# Side-chain swaps in a nanobody against a Micromonospora DUF2795 protein

The target is a DUF2795 domain-containing protein from Micromonospora.

Target sequence: MATLVRQATPTSAHPPPTRAEKTLMTVTRTELAVHVEAAFTTGPATRDRILAHAAGSHARPEIIAVLQALPDKPYPTIRNLWYELGHVPIGS

Starting nanobody, numbered sequentially along the chain: QVQLVESGGGLVQPRGSLRLSCAASGFTSSIYVMSWYRQAPGKEREMVSTIVIKSGYTNYSDSVKGRFTISRDNAKNTVYLHMNSLKPEDTAVYYCNAIGKNGRPWGQGTQVTVSS

Computed backbone of the complex, before any changes:
């Protein structure tokens, strides 16, 4: 039935982060994509267009702050956005 | 902290016009984006219009494009929604929202009623 793979790593010297820590602090590219992908449906998007679409999709303030800090230039595709956000974790 | 106060709602005839105001006070320099939303009875709250405060860039829902205009007066820390060619389906409570460093506050709402 389930094809669950057993975890390979047996022990860690550090405790795992709490659920609250993960929920409160982390902006990820997966979350960003949910809010900004619509800005690219008609082609390249400016920072302002990305901000307006993210705000309209109910993005939390942390998402808007990340987008506000982007260089003010056109982004040909969403992939160009990830190049600027290389330090933002991909997901989850 | 930021407070938002909407005004300008009321009863208006179809094809009429109305201007809503949203005055922001408090720590307003922290605001990045302001938006208008609306909620009709029995429906989900929906985005109407958005303005990026620093640049003045605007966006609109398809249902209001060409009829509504969002604008700002940064000296008064106020955004406006100019509503033209009003229809009965525009009847709703209109809410102002701001997003910035200090959170995502909402106003109390102002009722717009377009009579048949």
């Amino acid at each position: 039935m389930a094809t669950l793979v057993r975890q390979a790593t047996p022990t860690s010297a550090h405790p795992p982060p709490t659920r609250a820590e993960k929920t409160l602090m982390t902006v990820t590219r997966t979350e960003l994509a949910v809010h900004v992908e619509a800005a690219f449906t008609t082609g390249p998007a400016t920072r302002d267009r990305i901000l307006a679409h993210a705000a309209g999709s109910h993005a939390r303030p942390e998402i808007i702050a990340v987008l506000q800090a982007l260089p003010d230039k056109p982004y040909p595709t969403i992939r160009n956005l990830w190049y600027e956000l290389g330090h933002v974790p991909i997901g989850s | 902290q930021v407070q938002l106060v909407e005004s300008g709602g009321g009863l208006v005839q179809p094809r009429g016009s109305l201007r809503l105001s949203c005055a922001a006070s408090g720590f307003t320099s922290s605001i990045y984006v302001m938006s208008w939303y609306r909620q009709a009875p029995g429906k989900e709250r929906e985005m109407v219009s958005t303005i990026v405060i620093k640049s003045g860039y605007t966006n609109y829902s398809d249902s209001v494009k060409g009829r509504f205009t969002i604008s700002r007066d940064n000296a008064k820390n106020t955004v406006y929604l100019h509503m033209n060619s009003l229809k009965p389906e525009d009847t709703a409570v209109y809410y102002c929202n701001a997003i910035g460093k200090n959170g995502r506050p909402w106003g109390q709402g102002t009722q717009v009623t377009v009579s048949s």

Every structure and binding effect described here is a computed prediction, and nothing has been measured.

1. The first variant carries Y57N in the nanobody's CDR2, where the tyrosine rests against D48, R49 and A52 of a target helix. Predicted binding is much weaker than for the starting design, which remains the parent, the design on which the next swap is made. The model cannot place the variant with confidence. Asparagine is probably too short and polar to cover the surface that the ring covers.

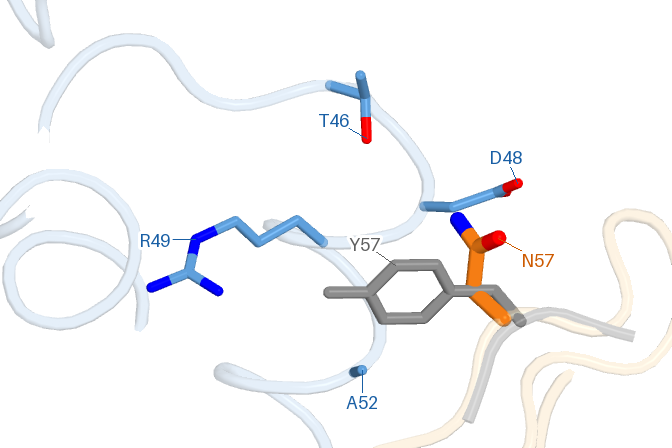
Y57N laid onto the parent's pose near target T46, D48, R49 and A52, with the old side chain gray, the new one orange and target residues blue. Here and below, any dashes link polar atoms that lie close in one sampled model; the text counts only contacts that most of the models share.

2. K101A removes a charge from CDR3, at a lysine with no consistent contact with the target. Predicted affinity is essentially unchanged, and the parent keeps K101. The alanine makes no lasting contact either, so this side chain seems to matter little in this pose.

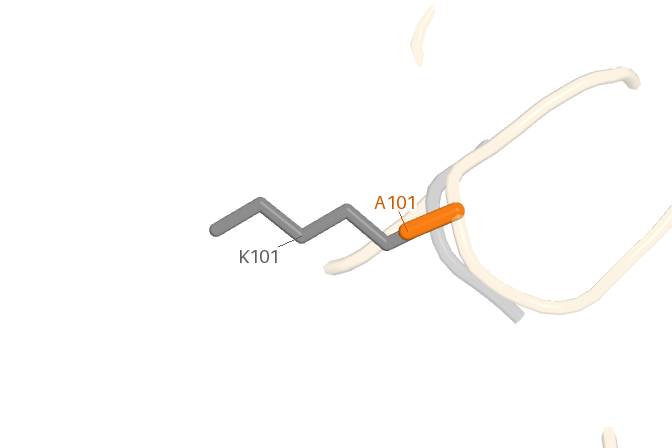
K101A, with no target residue close enough to be drawn.

3. R104F also lies in CDR3. The arginine hydrogen-bonds to the backbone of target H58 and A59 and to the H58 side chain, and it leans on H58 and P61. By the model, the variant is far less likely to bind, and it is dropped. No reliable pose emerges. Phenylalanine has no hydrogen-bond donor in its side chain, so it presumably cannot hold this target loop as arginine does.

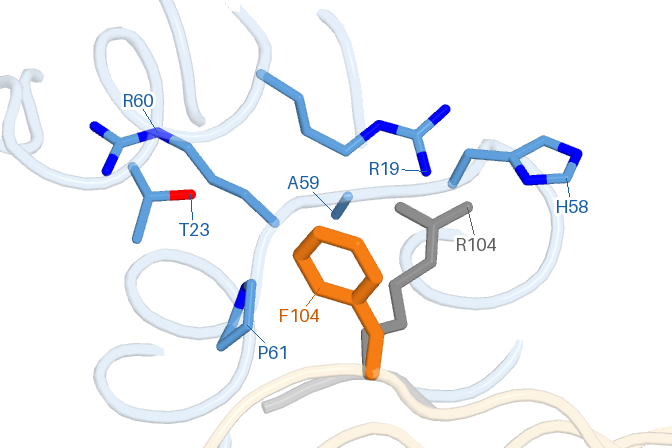
R104F with target residues including H58, A59, R60 and P61.

4. V52H puts an imidazole ring in CDR2, in place of a valine that touches target D48 and L51. The variant is far inferior by the score, so valine stays. Its placement on the target is uncertain, which leaves no new contacts to interpret. A rigid ring may fit poorly this close to the helix.

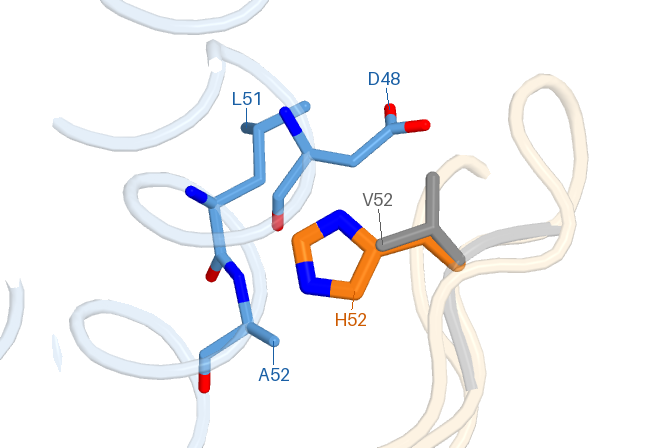
V52H laid onto the parent's pose beside target D48, L51 and A52.

5. Y57L offers an aliphatic replacement for the tyrosine that covers target D48, R49 and A52. Predicted affinity is much lower, and the swap is discarded. The model again finds no convincing pose. Since leucine fares as badly as asparagine, hydrophobicity alone seems insufficient, and the reach or flat face of tyrosine may be what counts.

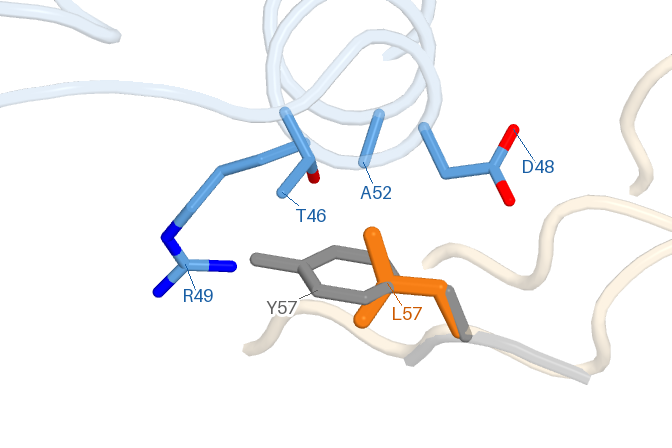
Y57L near target T46, D48, R49 and A52.

6. Y57P exchanges the same tyrosine, lying over target D48, R49 and A52, for proline. This variant is much less likely to bind, by the model, and the parent is unchanged. It has no dependable pose. Like the other replacements, proline lacks the aromatic ring, and it may also strain CDR2 by restricting the backbone.

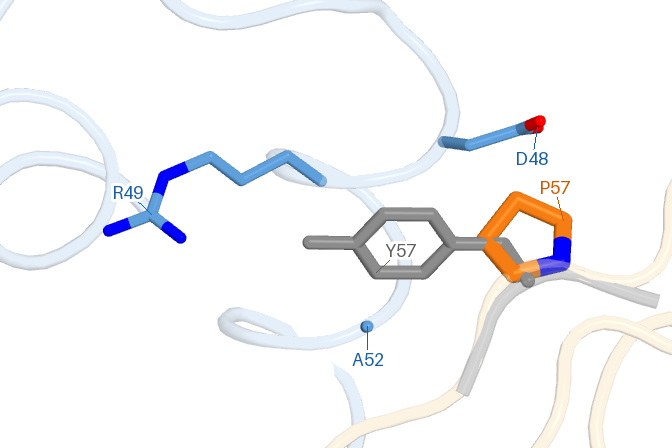
Y57P laid onto the parent's pose near target D48, R49 and A52.

7. N59M changes a CDR2 asparagine that only grazes target A52 and H53. Predicted binding is stronger, and the variant becomes the parent. Methionine settles against both residues. Its longer, flexible, nonpolar side chain probably closes a gap, covering the alanine methyl and the histidine ring without burying a polar amide.

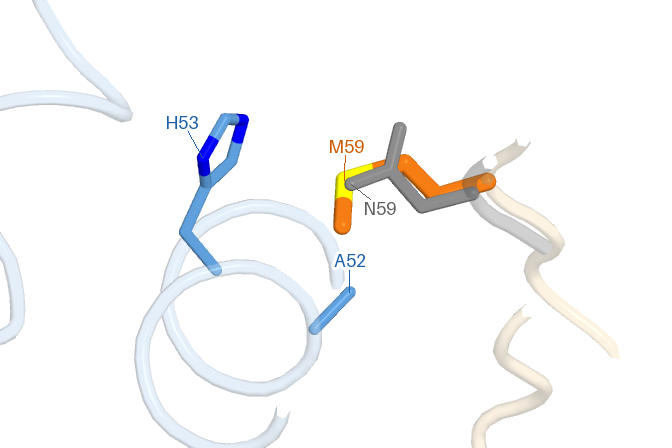
N59M beside target A52 and H53.

8. I99A trims a CDR3 isoleucine that contacts target A55, P61 and I64. By the score the variant is level with the parent, so I99 is retained. Alanine reaches only I64, and the binder's Y32 and V52 lose touch with target A65 and L51, respectively. Meanwhile, binder Y37 gains a hydrogen bond to the target's G56 backbone, R104 meets target A55, and W106 meets target H58. These gains may offset the losses.

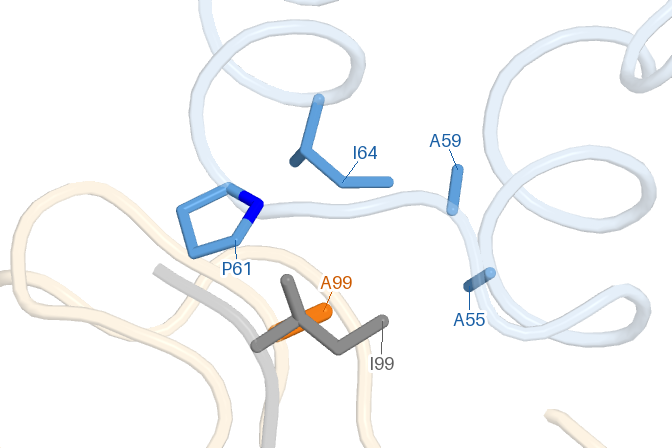
I99A with target A55, A59, P61 and I64.

9. Y32R brings a positive charge to CDR1, where the tyrosine lies against target I64, A65 and Q68. The result is lower predicted affinity, and the swap is not kept. Arginine touches only Q68. Binder I99 also loses target A55, although Y37 gains a hydrogen bond to the target's G56 backbone. A charged group is probably a poor partner for the nonpolar surface around I64.

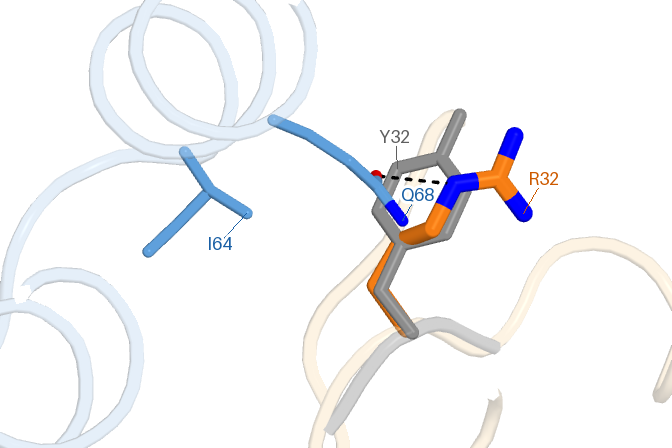
Y32R near target I64 and Q68, with the parent laid onto the variant's pose.

10. V52K sets a long, positive side chain where valine meets target D48 and L51. Binding is predicted to be far weaker, and the parent stands. The model gives no trustworthy pose. Pairing lysine with D48 looks attractive on paper, but the target's R47 and R49 flank that aspartate and may repel it.

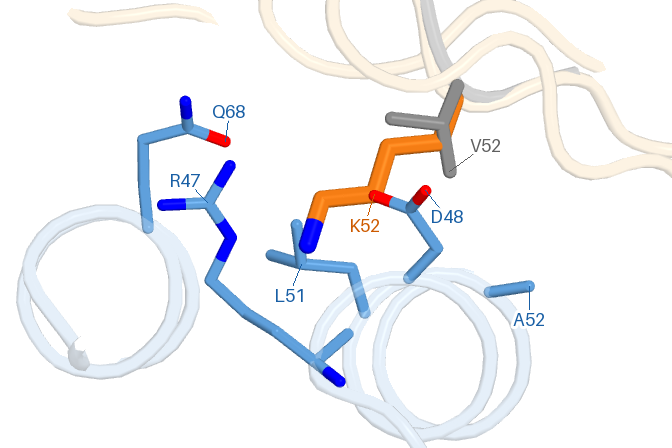
V52K laid onto the parent's pose near target R47, D48, L51, A52 and Q68.

11. V33F enlarges a CDR1 valine that sits against target A55. By the model, binding becomes far less likely, so V33 stays. The variant cannot be positioned reliably. Valine already reaches the helix here, and a phenyl ring probably has no room between the two proteins.

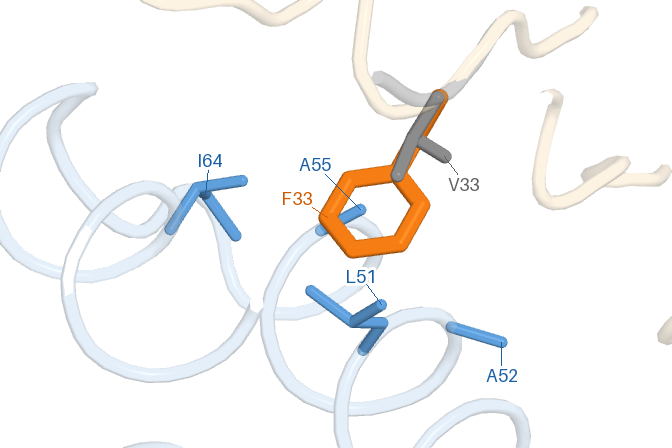
V33F laid onto the parent's pose among target L51, A52, A55 and I64.

12. Y32I puts a branched hydrocarbon in place of the tyrosine touching target I64, A65 and Q68. The variant is superior by the score and becomes the parent, now carrying Y32I and N59M. Isoleucine keeps I64 and Q68 and reaches L51 instead of A65, while binder I99 loses target A55. Taken with Y32R, this suggests that a compact nonpolar group suits the patch between target L51 and I64.

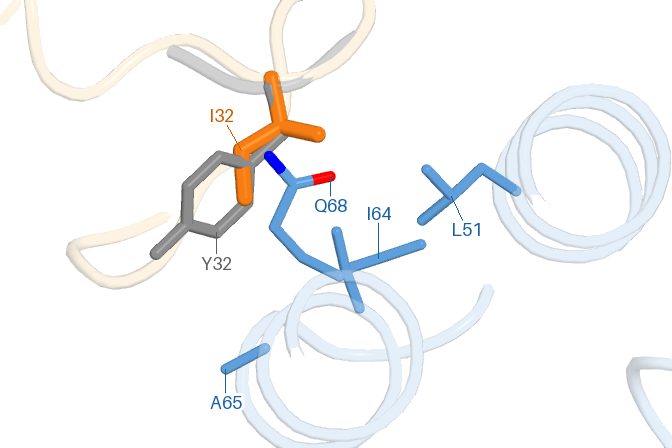
Y32I with target L51, I64, A65 and Q68.

13. S55M replaces a CDR2 serine that hydrogen-bonds to target D48. Predicted affinity is far lower, and serine is retained. No pose can be assigned with confidence. Methionine cannot donate that hydrogen bond, and it likely crowds the carboxylate with nonpolar bulk.

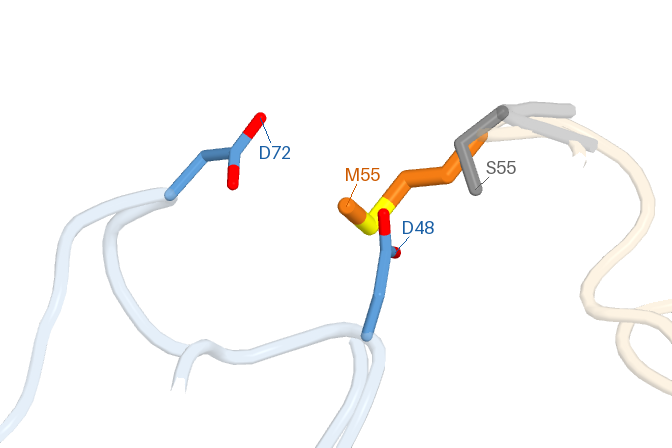
S55M laid onto the parent's pose near target D48 and D72.

14. R104Y changes the CDR3 arginine, which in the current parent hydrogen-bonds to the backbone of target A55 and A59 and rests on H58. The variant shows weaker predicted binding and is set aside. Tyrosine makes no persistent contact with the target. As with phenylalanine, a stiff ring seems unable to replace a flexible side chain that donates hydrogen bonds in several directions, even when the ring carries a hydroxyl.

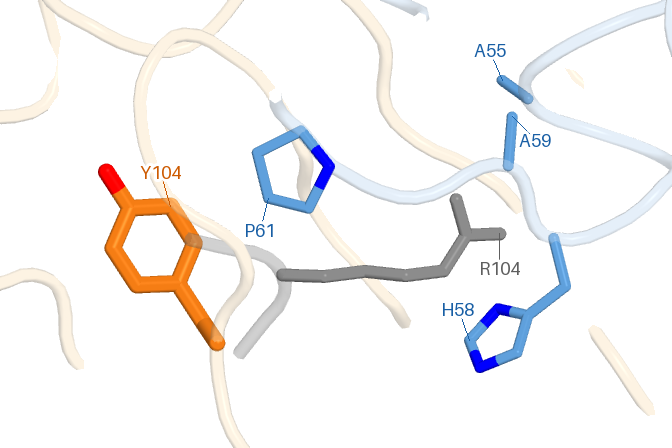
R104Y near target A55, H58, A59 and P61.

15. V52R places a guanidinium group at the valine that contacts target D48 and L51. By the score it is far inferior to the parent, which is kept. The model settles on no clear pose. The result echoes V52K and fits the idea that positive charge is unwelcome beside target R47 and R49, though size may also contribute.

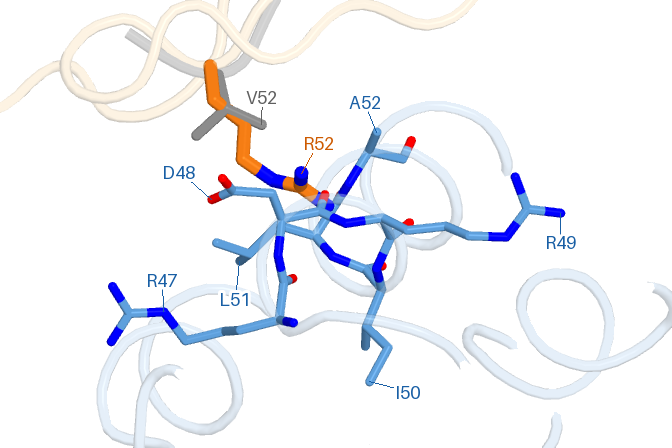
V52R laid onto the parent's pose beside target residues including R47, D48, R49, L51 and A52.

16. V52I adds a single carbon to that valine, next to target D48 and L51. By the model, the variant is about as likely to bind as the parent, and it is not carried forward. Isoleucine keeps both contacts and adds target A52. Binder I99 regains target A55, but I32 loses target L51. The similar branched shape seems to be tolerated, with gains and losses roughly cancelling.

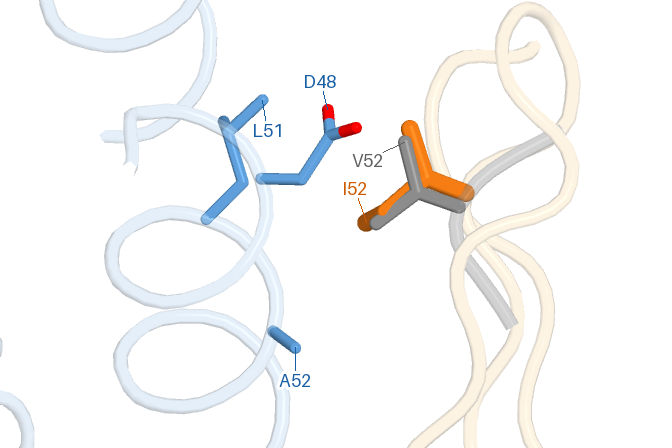
V52I with target D48, L51 and A52.

17. V52M tries an unbranched, nonpolar chain at the valine's site against target D48 and L51. Predicted binding is much weaker, so valine remains. Methionine still touches both residues. Binder I99 regains target A55, R104 hydrogen-bonds to target H58, and I32 loses target L51. These changes resemble those of V52I and do not explain so large a drop.

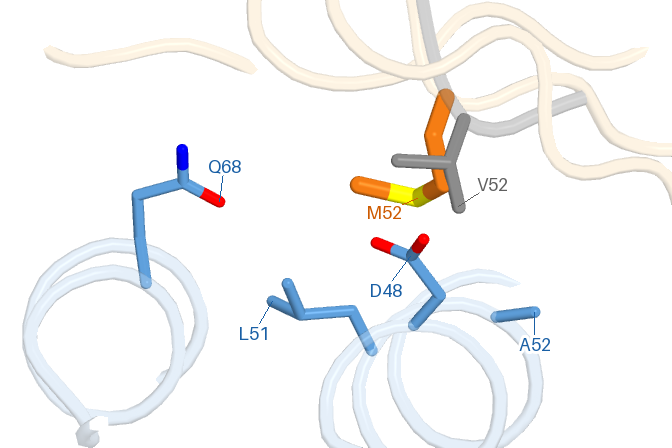
V52M with target D48, L51, A52 and Q68.

18. V52E introduces a negative charge where valine touches target D48 and L51. Predicted affinity is higher, and this variant becomes the parent. The pose shifts, with glutamate lying against D48 and R49 and forming both a salt bridge to R49 and a hydrogen bond to its backbone. Binder I32 leaves target I64 and Q68 for R47 and D48, while V33 trades target A55 for L51. The pairing with R49 probably outweighs repulsion from nearby D48, and methionine, though similar in length, cannot make it. The rearranged packing may also contribute.

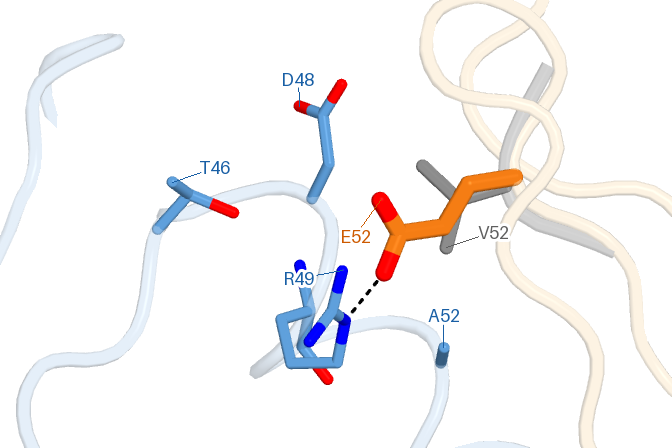
V52E near target T46, D48, R49 and A52, with the parent laid onto the variant's pose.

19. I99L moves the branch point of the CDR3 isoleucine, which in the shifted pose contacts target L51, I64 and Q68. The variant is less likely to bind, by the model, and I99 stays. Leucine touches the same residues, but binder I32 loses target R47 and R104 loses target I64. Alanine was tolerated in the earlier pose, so the likely problem is that leucine's shape disturbs its neighbors in this one.

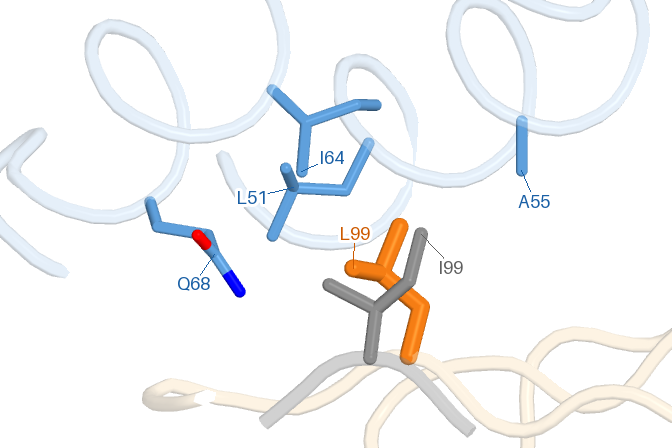
I99L with target L51, A55, I64 and Q68.

The best design is variant 18, which combines Y32I, V52E and N59M. Its predicted binding is far stronger than that of the starting nanobody, and its interface is modelled with confidence.

Final sequence: QVQLVESGGGLVQPRGSLRLSCAASGFTSSIIVMSWYRQAPGKEREMVSTIEIKSGYTMYSDSVKGRFTISRDNAKNTVYLHMNSLKPEDTAVYYCNAIGKNGRPWGQGTQVTVSS

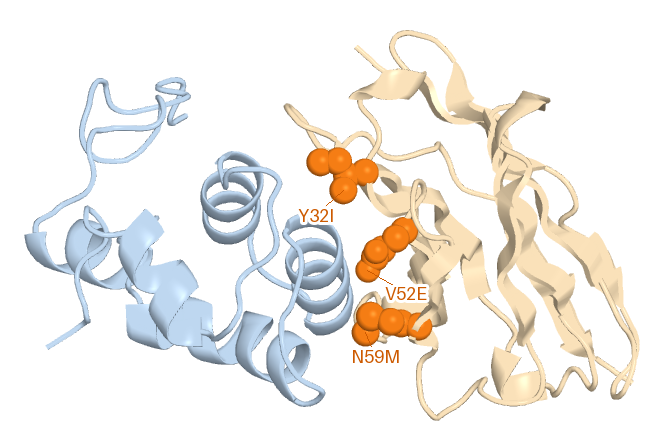
The whole final complex, with the target pale blue, the binder pale orange and the side chains that differ from the start as orange spheres.

Against this target, the predictions favor a binder that covers the helix from R47 to G56 and reaches across to I64 and Q68. Nonpolar side chains do most of the covering. Binder I32 and V33 meet target L51, M59 covers target A52 and H53, and I99 spans target L51, I64 and Q68. Positions 32 and 33 appear to suit compact side chains, whereas position 59 benefits from methionine's reach.

Polar contacts surround this packing. Glutamate is favored at binder position 52, paired with target R49, which Y57 also touches. In the final model, binder K54 forms a salt bridge with target D72, Y37 hydrogen-bonds to the target's A55 backbone, and the backbones of G100 and G103 hydrogen-bond to target Q68, though no swap tests these positions. The predictions also favor keeping Y57, S55 and R104, with the caution that all were tested before the pose shifted. R104 now rests on target I64 instead of the H58 loop.

The changes to avoid in the binder, by these predictions, are lysine, arginine, histidine or methionine at 52, arginine at 32, a large ring at 33, and leucine at 99 in the final pose. Also disfavored are giving up the ring at 57, trading the serine at 55 for nonpolar bulk, and putting an aromatic residue at 104.